# Reshaping a minibinder against an FMN-dependent NADH:quinone oxidoreductase

The target, an FMN-dependent NADH:quinone oxidoreductase from Mycoplasmatota: MKKVLVLRTSVNANSITDTLTNEFLKIYTAKNPADQIIELDLNSENLIPLTKNNIGEYFSSLKADKYIELLKSVDKVIVTAPMYNFNVPATLKIFFDMIAQAQKTFTYKADGAHGLLTHISAQIISSQGAPIGWYDWADTTVWTSKMCEFLGMNVTGIIKFAGSKVAGFNFEEVNWSKEVEKDALAF

The starting binder, a helical design of 68 residues: MSDYRSLTFIEALGRIDELIEEADRRGLLDGEEVREAIARLQQIAFNDDQEGAYELIEALEQRLARGQ

Co-folded model of the target and the binder:
């Protein structure tokens, strides 16, 4: 039995990212019926942004402990990272700021920092309105995958659905299900 | 005392991490002190505070020396 943590971040009622994630989980749970799915909607969490006024105690705060213990307890993480204003959802950025703590999720060594969450396989699922290539400097999956890797996770797949705001777009006419299936079977 | 001022900044961060673990293992720091030392380490790293890194190494090495 494996435990899978799903980090929900979408703010949209009809989220493409959530639709992709739900289909991923449908395929995954059909193949892995004994595995436990743990959902964490970051929009419902009391997340604490890092500021000038709290940096002195931010990384010693016990408020992140429940998330750190959850991450230590799971085998797999699905990170949803739709694009809002050319970057990840604010809740996702704050979540990573809270849980990135020395000696808990990474450690400093003489050759640099090393992640401690080496037991985790991670899947990233994102969507964006603009087509691939329009804003090459903006990619929520790059930042998200590098944060996961910094913490020691093994990123097994990245689903990036793009172009939902292009004229003539029809989500049901796009063959997204094959990419989702491929990644879900590899997870 | 070690020759900690010859360390690069990255090496000094690693030395601090190591010293915190050792002092904790030997019971020389309580849980709050460990958390405070780790928070100071991350604050040093965020600020590129090389002198602060050396000062923390010195403080931790002195704590270990007195605990023998």
């Amino acid at each position: 039995m494996k435990k899978v943590l799903v980090l929900r971040t979408s703010v949209n009622a009809n989220s493409i990212t959530d639709t992709l994630t739900n289909e991923f989980l449908k395929i995954y749970t059909a193949k892995n019926p004994a595995d436990q799915i743990i959902e964490l909607d970051l929009n419902s969490e009391n997340l604490i942004p890092l500021t000038k006024n709290n940096i002195g105690e931010y990384f010693s705060s016990l408020k992140a402990d429940k998330y750190i213990e959850l991450l230590k307890s799971v085998d797999k993480v699905i990170v949803t990272a739709p694009m809002y204003n050319f970057n990840v959802p604010a809740t996702l950025k704050i979540f990573f700021d809270m849980i990135a703590q020395a000696q808990k999720t990474f450690t400093y060594k003489a050759d640099g920092a090393h992640g401690l969450l080496t037991h985790i396989s991670a899947q990233i699922i994102s969507s964006q309105g603009a087509p691939i290539g329009w804003y090459d400097w903006a990619d929520t999956t790059v930042w998200t995958s590098k944060m996961c890797e910094f913490l020691g996770m093994n990123v097994t797949g990245i689903i990036k659905f793009a172009g939902s705001k292009v004229a003539g777009f029809n989500f049901e006419e796009v063959n997204w299900s094959k990419e989702v299936e491929k990644d879900a079977l590899a997870f | 005392m070690s020759d900690y001022r010859s360390l690069t900044f990255i090496e000094a961060l690693g030395r601090i991490d190591e010293l915190i673990e050792e002092a904790d293992r030997r019971g020389l720091l309580d849980g709050e002190e460990v958390r405070e030392a780790i928070a100071r380490l991350q604050q040093i790293a965020f600020n590129d505070d090389q002198e602060g890194a050396y000062e923390l190494i010195e403080a931790l090495e002195q704590r270990l020396a007195r605990g023998q």

The site combined two stretches of the target. One included I55, F59, S60 and L62. The other ran from a loop at A100 to Q103, through a strand of F106, T107 and Y108, into a loop at K109 to G112. The binder's first helix lay along this latter stretch, and its second helix spanned both.

All structures and binding outcomes here were computed predictions, never experimental measurements. Each round changed binder residues in the best design so far.

## Round 1

L to R at position 13 came with Q to M at position 42. L13, in the first helix, had rested on target Y108. Q42, in the second, had touched target F59, Q101, A102 and F106 and hydrogen-bonded to the backbone of A100 and A102.

Predicted affinity decreased sharply, and the starting design stayed. The variant could not be placed reliably. A charge in a hydrophobic contact or the loss of an amide could each have been responsible.

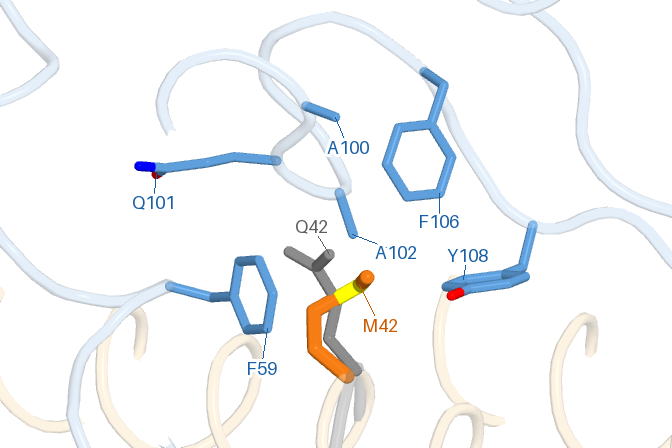
Q to M at position 42, overlaid on the earlier pose, with the old side chain gray, the new one orange and target residues including F59, A100 and A102 blue. Dashes in these pictures mark polar contacts in a single prediction; a bond that most other predictions lack is treated as absent in the text.

## Round 2

The second helix received E to S at position 36, L to F at position 41 and F to D at position 46. E36 had grazed target S60, L41 had met target Y108, and F46 had met target F59.

The variant was predicted to bind far more weakly and was dropped. Its placement was uncertain. Putting a carboxylate beside a hydrophobic patch was one plausible cause.

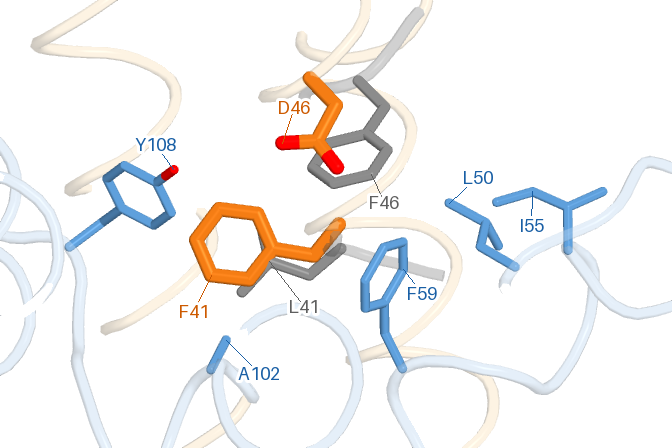
L to F at position 41 and F to D at position 46, with target I55, F59 and Y108.

## Round 3

Q to L at position 42 alone replaced the amide that had bonded to the target backbone at A100 and A102.

Predicted affinity fell steeply, so glutamine stayed. No dependable binding arrangement emerged. Leucine offers similar bulk but no side-chain hydrogen bonds, suggesting that this spot needed a polar partner.

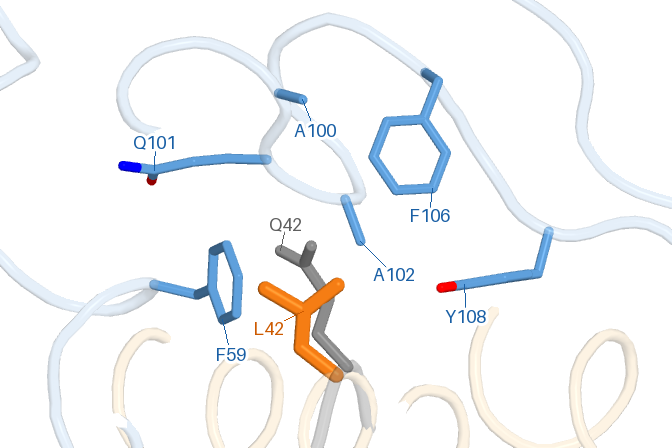
Q to L at position 42, overlaid on the earlier pose near target F59, A100, A102 and F106.

## Round 4

The first helix took I to T at position 10 and E to A at position 21. I10 had skimmed the target loop from K109 to G112, and E21 had brushed target Q103 and T107.

This design was expected to be a stronger binder and became the best design so far. T10 settled against target D111, while A21 only grazed target Q103. A small polar residue may have suited the acidic loop residue better, though removing the glutamate could also have helped.

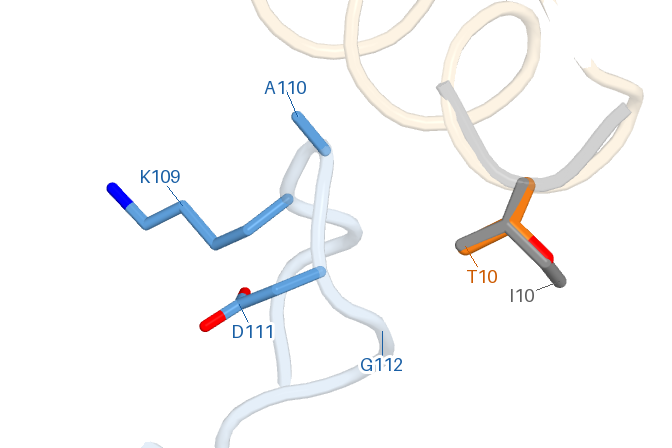
I to T at position 10, beside target K109, A110, D111 and G112.

## Round 5

D to S at position 30 altered a binder loop residue with no lasting target contact.

Predicted affinity was essentially unchanged, and the change was not kept. Serine also stayed clear of the target, which probably explained the indifference.

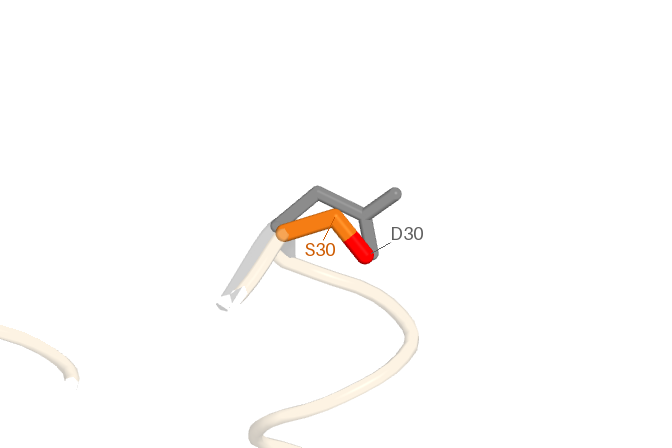
D to S at position 30, with no target residue near enough to draw.

## Round 6

E to W at position 11 and G to W at position 14 came with R to V at position 35. E11 had touched target A110, G14 had skimmed target Y108 to A110, and R35 had lain against target S60 and L62.

The design was expected to be a much weaker binder and was discarded. It had no reliable placement. The tryptophans may have crowded the target loop, and valine may have lacked arginine's reach.

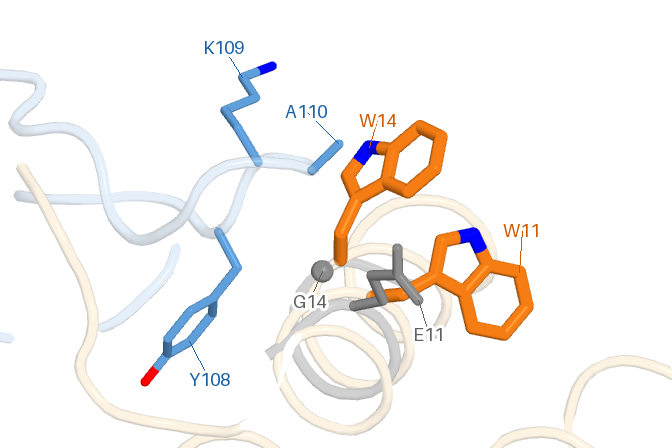
G to W at position 14 and E to W at position 11, with target Y108, K109 and A110.

## Round 7

This round combined G to D at position 14, Q to M at position 42 and Q to L at position 43. G14 had sat near target Y108 to A110, Q42 had bonded to the target backbone, and Q43 had touched target I55.

Predicted affinity decreased greatly, and nothing was kept. The new contacts could not be established. Losing the amide at 42 was again a suspect, as was adding a charged side chain at 14.

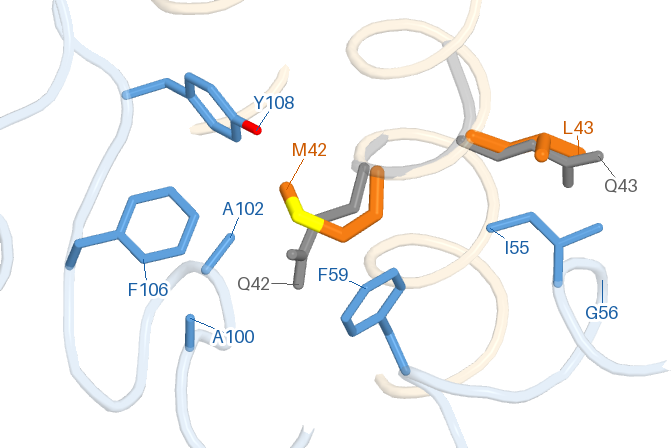
Q to M at position 42 and Q to L at position 43, overlaid on the earlier pose with target I55, F59 and A102.

## Round 8

D to L at position 17 accompanied L to K at position 41. D17, in the first helix, had hydrogen-bonded to target Q103, T107 and the backbone of Y108. L41 had leaned on that same tyrosine.

The variant was predicted to bind much more weakly and was set aside. No trustworthy pose emerged. Either mismatch could have mattered: a hydrocarbon among polar partners, or a charge in a hydrophobic contact.

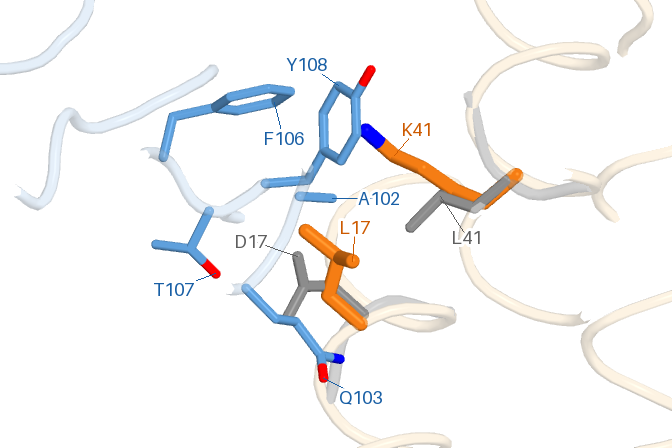
D to L at position 17 and L to K at position 41, overlaid on the earlier pose with target Q103, T107 and Y108.

## Round 9

The changes were T to N at position 8, Q to E at position 43 and F to I at position 46. T8, in a loop, had made no regular target contact. Q43 had touched target I55, and F46 had covered target L50, I55 and F59.

Predicted affinity increased, and all three were carried forward. N8 stayed off the interface, E43 still met target I55, and I46 kept target I55 and F59 but lost L50. These contacts did not explain the gain.

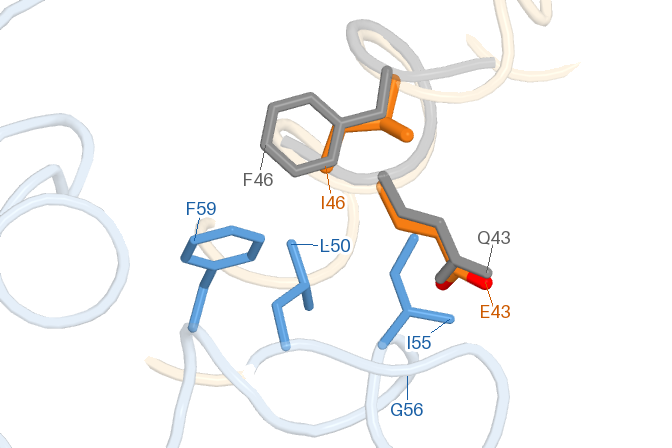
F to I at position 46 and Q to E at position 43, with target L50, I55 and F59.

## Round 10

D to F at position 17 joined A to Q at position 21 and E to L at position 36. D17 had bonded to target Q103 and the Y108 backbone. A21 and E36 had brushed target Q103 and S60, respectively.

The result was expected to be a weaker binder and was not retained. F17 lay against target A102, Q103, T107 and Y108 without hydrogen bonds, while Q21 lost contact and L36 remained peripheral. Nonpolar contact probably could not repay the lost bonds.

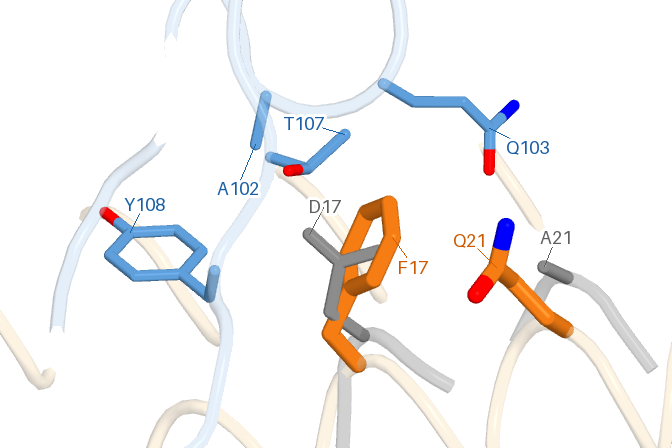
D to F at position 17 and A to Q at position 21, with target A102, Q103, T107 and Y108.

## Round 11

D to E at position 17 lengthened the acidic residue that had nestled against target Q103, T107 and Y108.

The variant was predicted to bind more weakly, so aspartate stayed. E17 bonded to target T107 and the Y108 backbone, but lost the bonds to Q103 and the close fit against Y108. With charge unchanged, side-chain length appeared to matter.

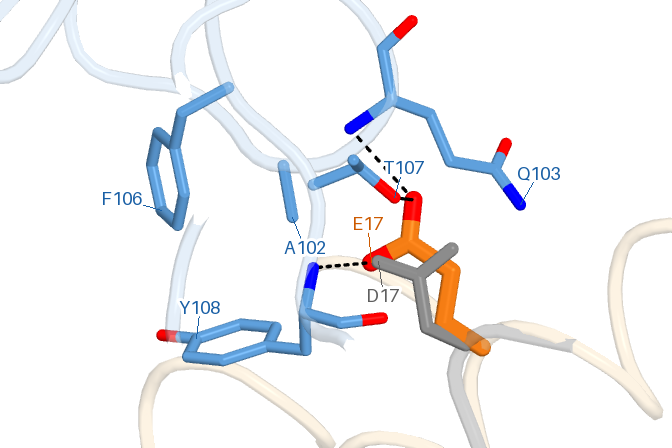
D to E at position 17, beside target Q103, T107 and Y108.

## Round 12

I to L at position 38 altered a second-helix residue that had rested against target A102 and Q103.

This design was predicted to bind more tightly and became the best design so far. L38 kept both neighbors, and binder Q42 gained contact with target Y108. Leucine branches farther from the backbone and favors helices more than isoleucine, which may have let the helix seat better.

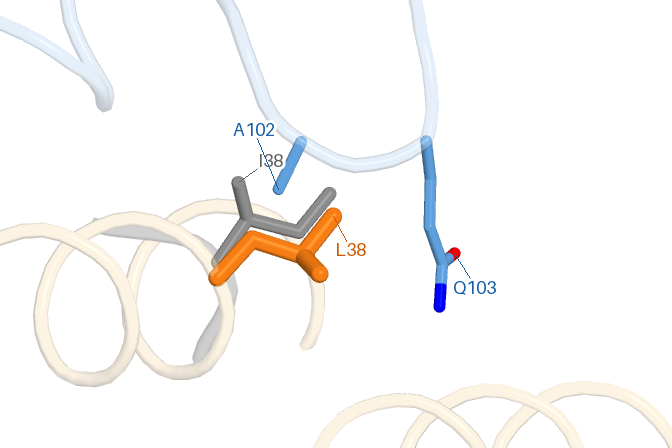
I to L at position 38, with target A102 and Q103.

## Round 13

L to F at position 41, Q to M at position 42 and A to L at position 45 came together. All three old residues had touched target Y108, and Q42 had also bonded to the target backbone.

Predicted affinity decreased, and the changes were dropped. F41 additionally reached target A102, L45 reached target F106, and binder D17 gained a bond to target T107. M42, however, lost the backbone bonds and the contact with target Y108, which may have outweighed those gains.

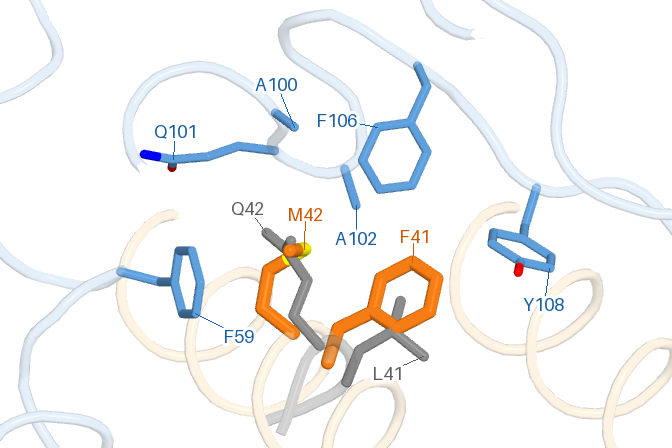
Q to M at position 42 and L to F at position 41, with target F59, A100, A102 and Y108.

## Round 14

This round made A to L at position 23, E to Q at position 36 and L to Q at position 56. A23 and L56, in the first and third helices, had been off the interface. E36 had grazed target S60.

Predicted affinity stayed about level, and none was adopted. Binder E11 drew closer to target A110, but the changed residues remained marginal or out of contact, consistent with little effect.

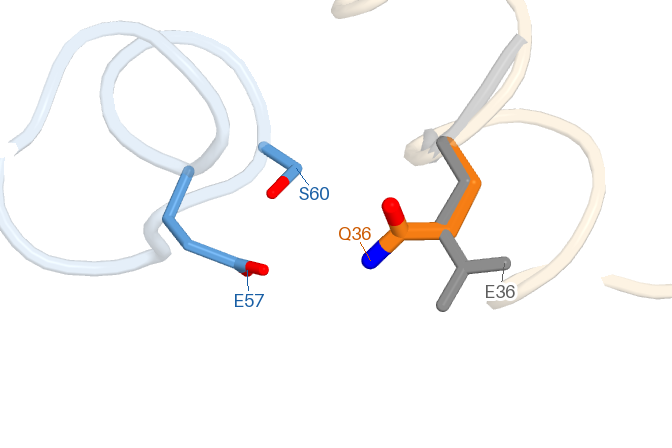
E to Q at position 36, near target E57 and S60.

## Round 15

E to Q at position 11 came with I to Q at position 46 and E to Q at position 58. E11 had brushed target A110, I46 had lain against target I55 and F59, and E58, in the third helix, had lacked a target partner.

The variant was expected to be a weaker binder and was rejected. Q46 kept target F59 but lost I55, although binder D17 gained a bond to target T107. Reduced hydrophobic contact at 46 was the likeliest cause.

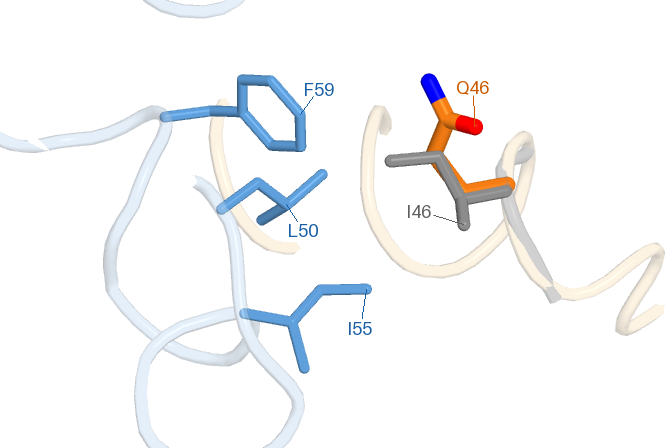
I to Q at position 46, with target L50, I55 and F59.

## Round 16

D to W at position 17 was paired with L to S at position 38. D17 had bonded to target Q103 and the Y108 backbone, and L38 had covered target A102 and Q103.

Predicted affinity dropped sharply, and neither was kept. W17 touched the site without hydrogen bonds, while S38 met target A102 and bonded to Q103. Binder Q42 lost target Y108, and binder E43 and I46 lost target I55. The redistributed bulk may have shifted the second helix.

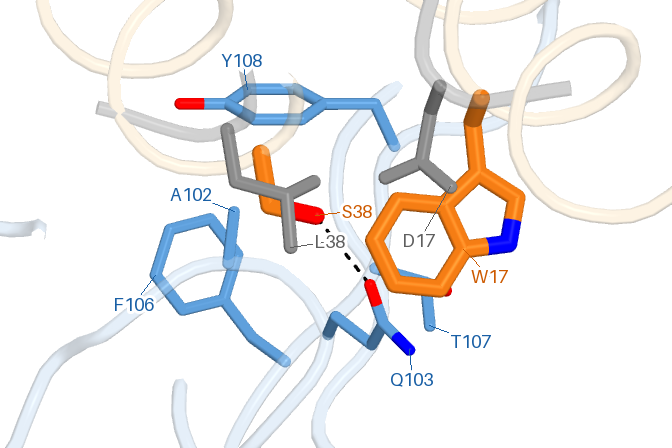
D to W at position 17 and L to S at position 38, with target A102, Q103, T107 and Y108.

## Round 17

E to D at position 11, D to E at position 17 and E to Q at position 36 were combined. E11 and E36 had skimmed target A110 and S60, while D17 had bonded to target Q103 and the Y108 backbone.

The variant was predicted to bind far more weakly and was discarded. E17 bonded to target T107 and the Y108 backbone but lost Q103 entirely. That probably contributed, though the other changes, whose contacts stayed faint, could not be excluded.

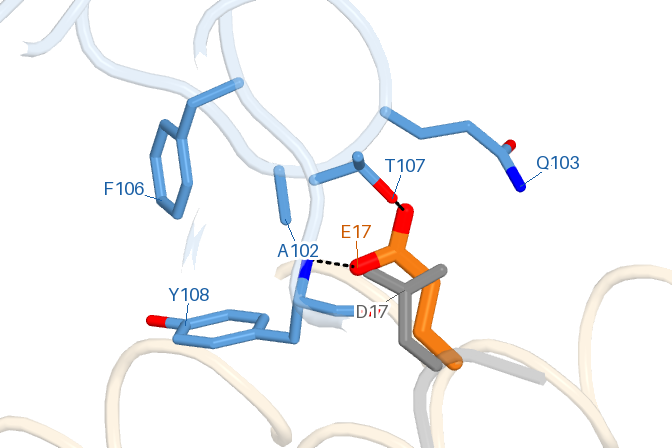
D to E at position 17, with target Q103, F106, T107 and Y108.

## The best design and what the target favors

The best design came from round 12 and was predicted to bind far more tightly than the start, with a confidently modelled interface. It carried N8, T10, A21, L38, E43 and I46.

Its sequence: MSDYRSLNFTEALGRIDELIAEADRRGLLDGEEVREALARLQEIAINDDQEGAYELIEALEQRLARGQ

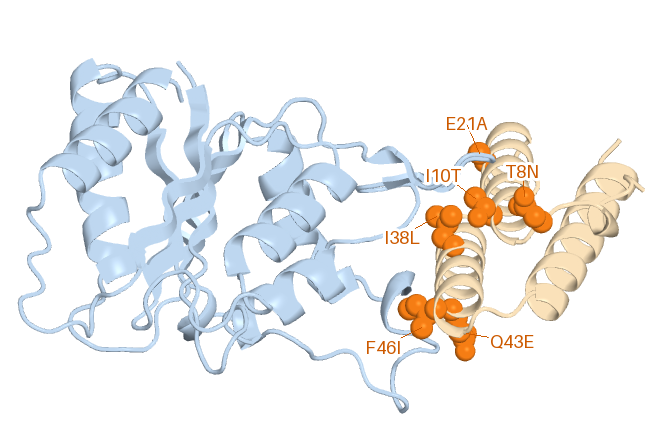
The final complex, with the target pale blue, the binder pale orange and side chains that differ from the start as orange spheres.

The predictions favored two polar anchors on the binder: a short aspartate at 17 for target Q103 and the Y108 backbone, and a glutamine at 42 for the target backbone at A100 and A102. Every variant replacing either had lower predicted affinity.

Around these, they favored modest hydrophobic side chains: L38 against target A102 and Q103, I46 against target I55 and F59, and the original L13, L41 and A45 around target Y108. Binder R35, A39 and E43 completed the second helix's contacts. Among the retained changes, only L38 showed its benefit alone, while T10 and I46 arrived with others.

The predictions argued against a longer or hydrophobic residue at 17 and a nonpolar one at 42. More tentatively, since those changes came in groups, they disfavored charge at 13 or 41, polar residues at 38 or 46, and added bulk at 11 or 14.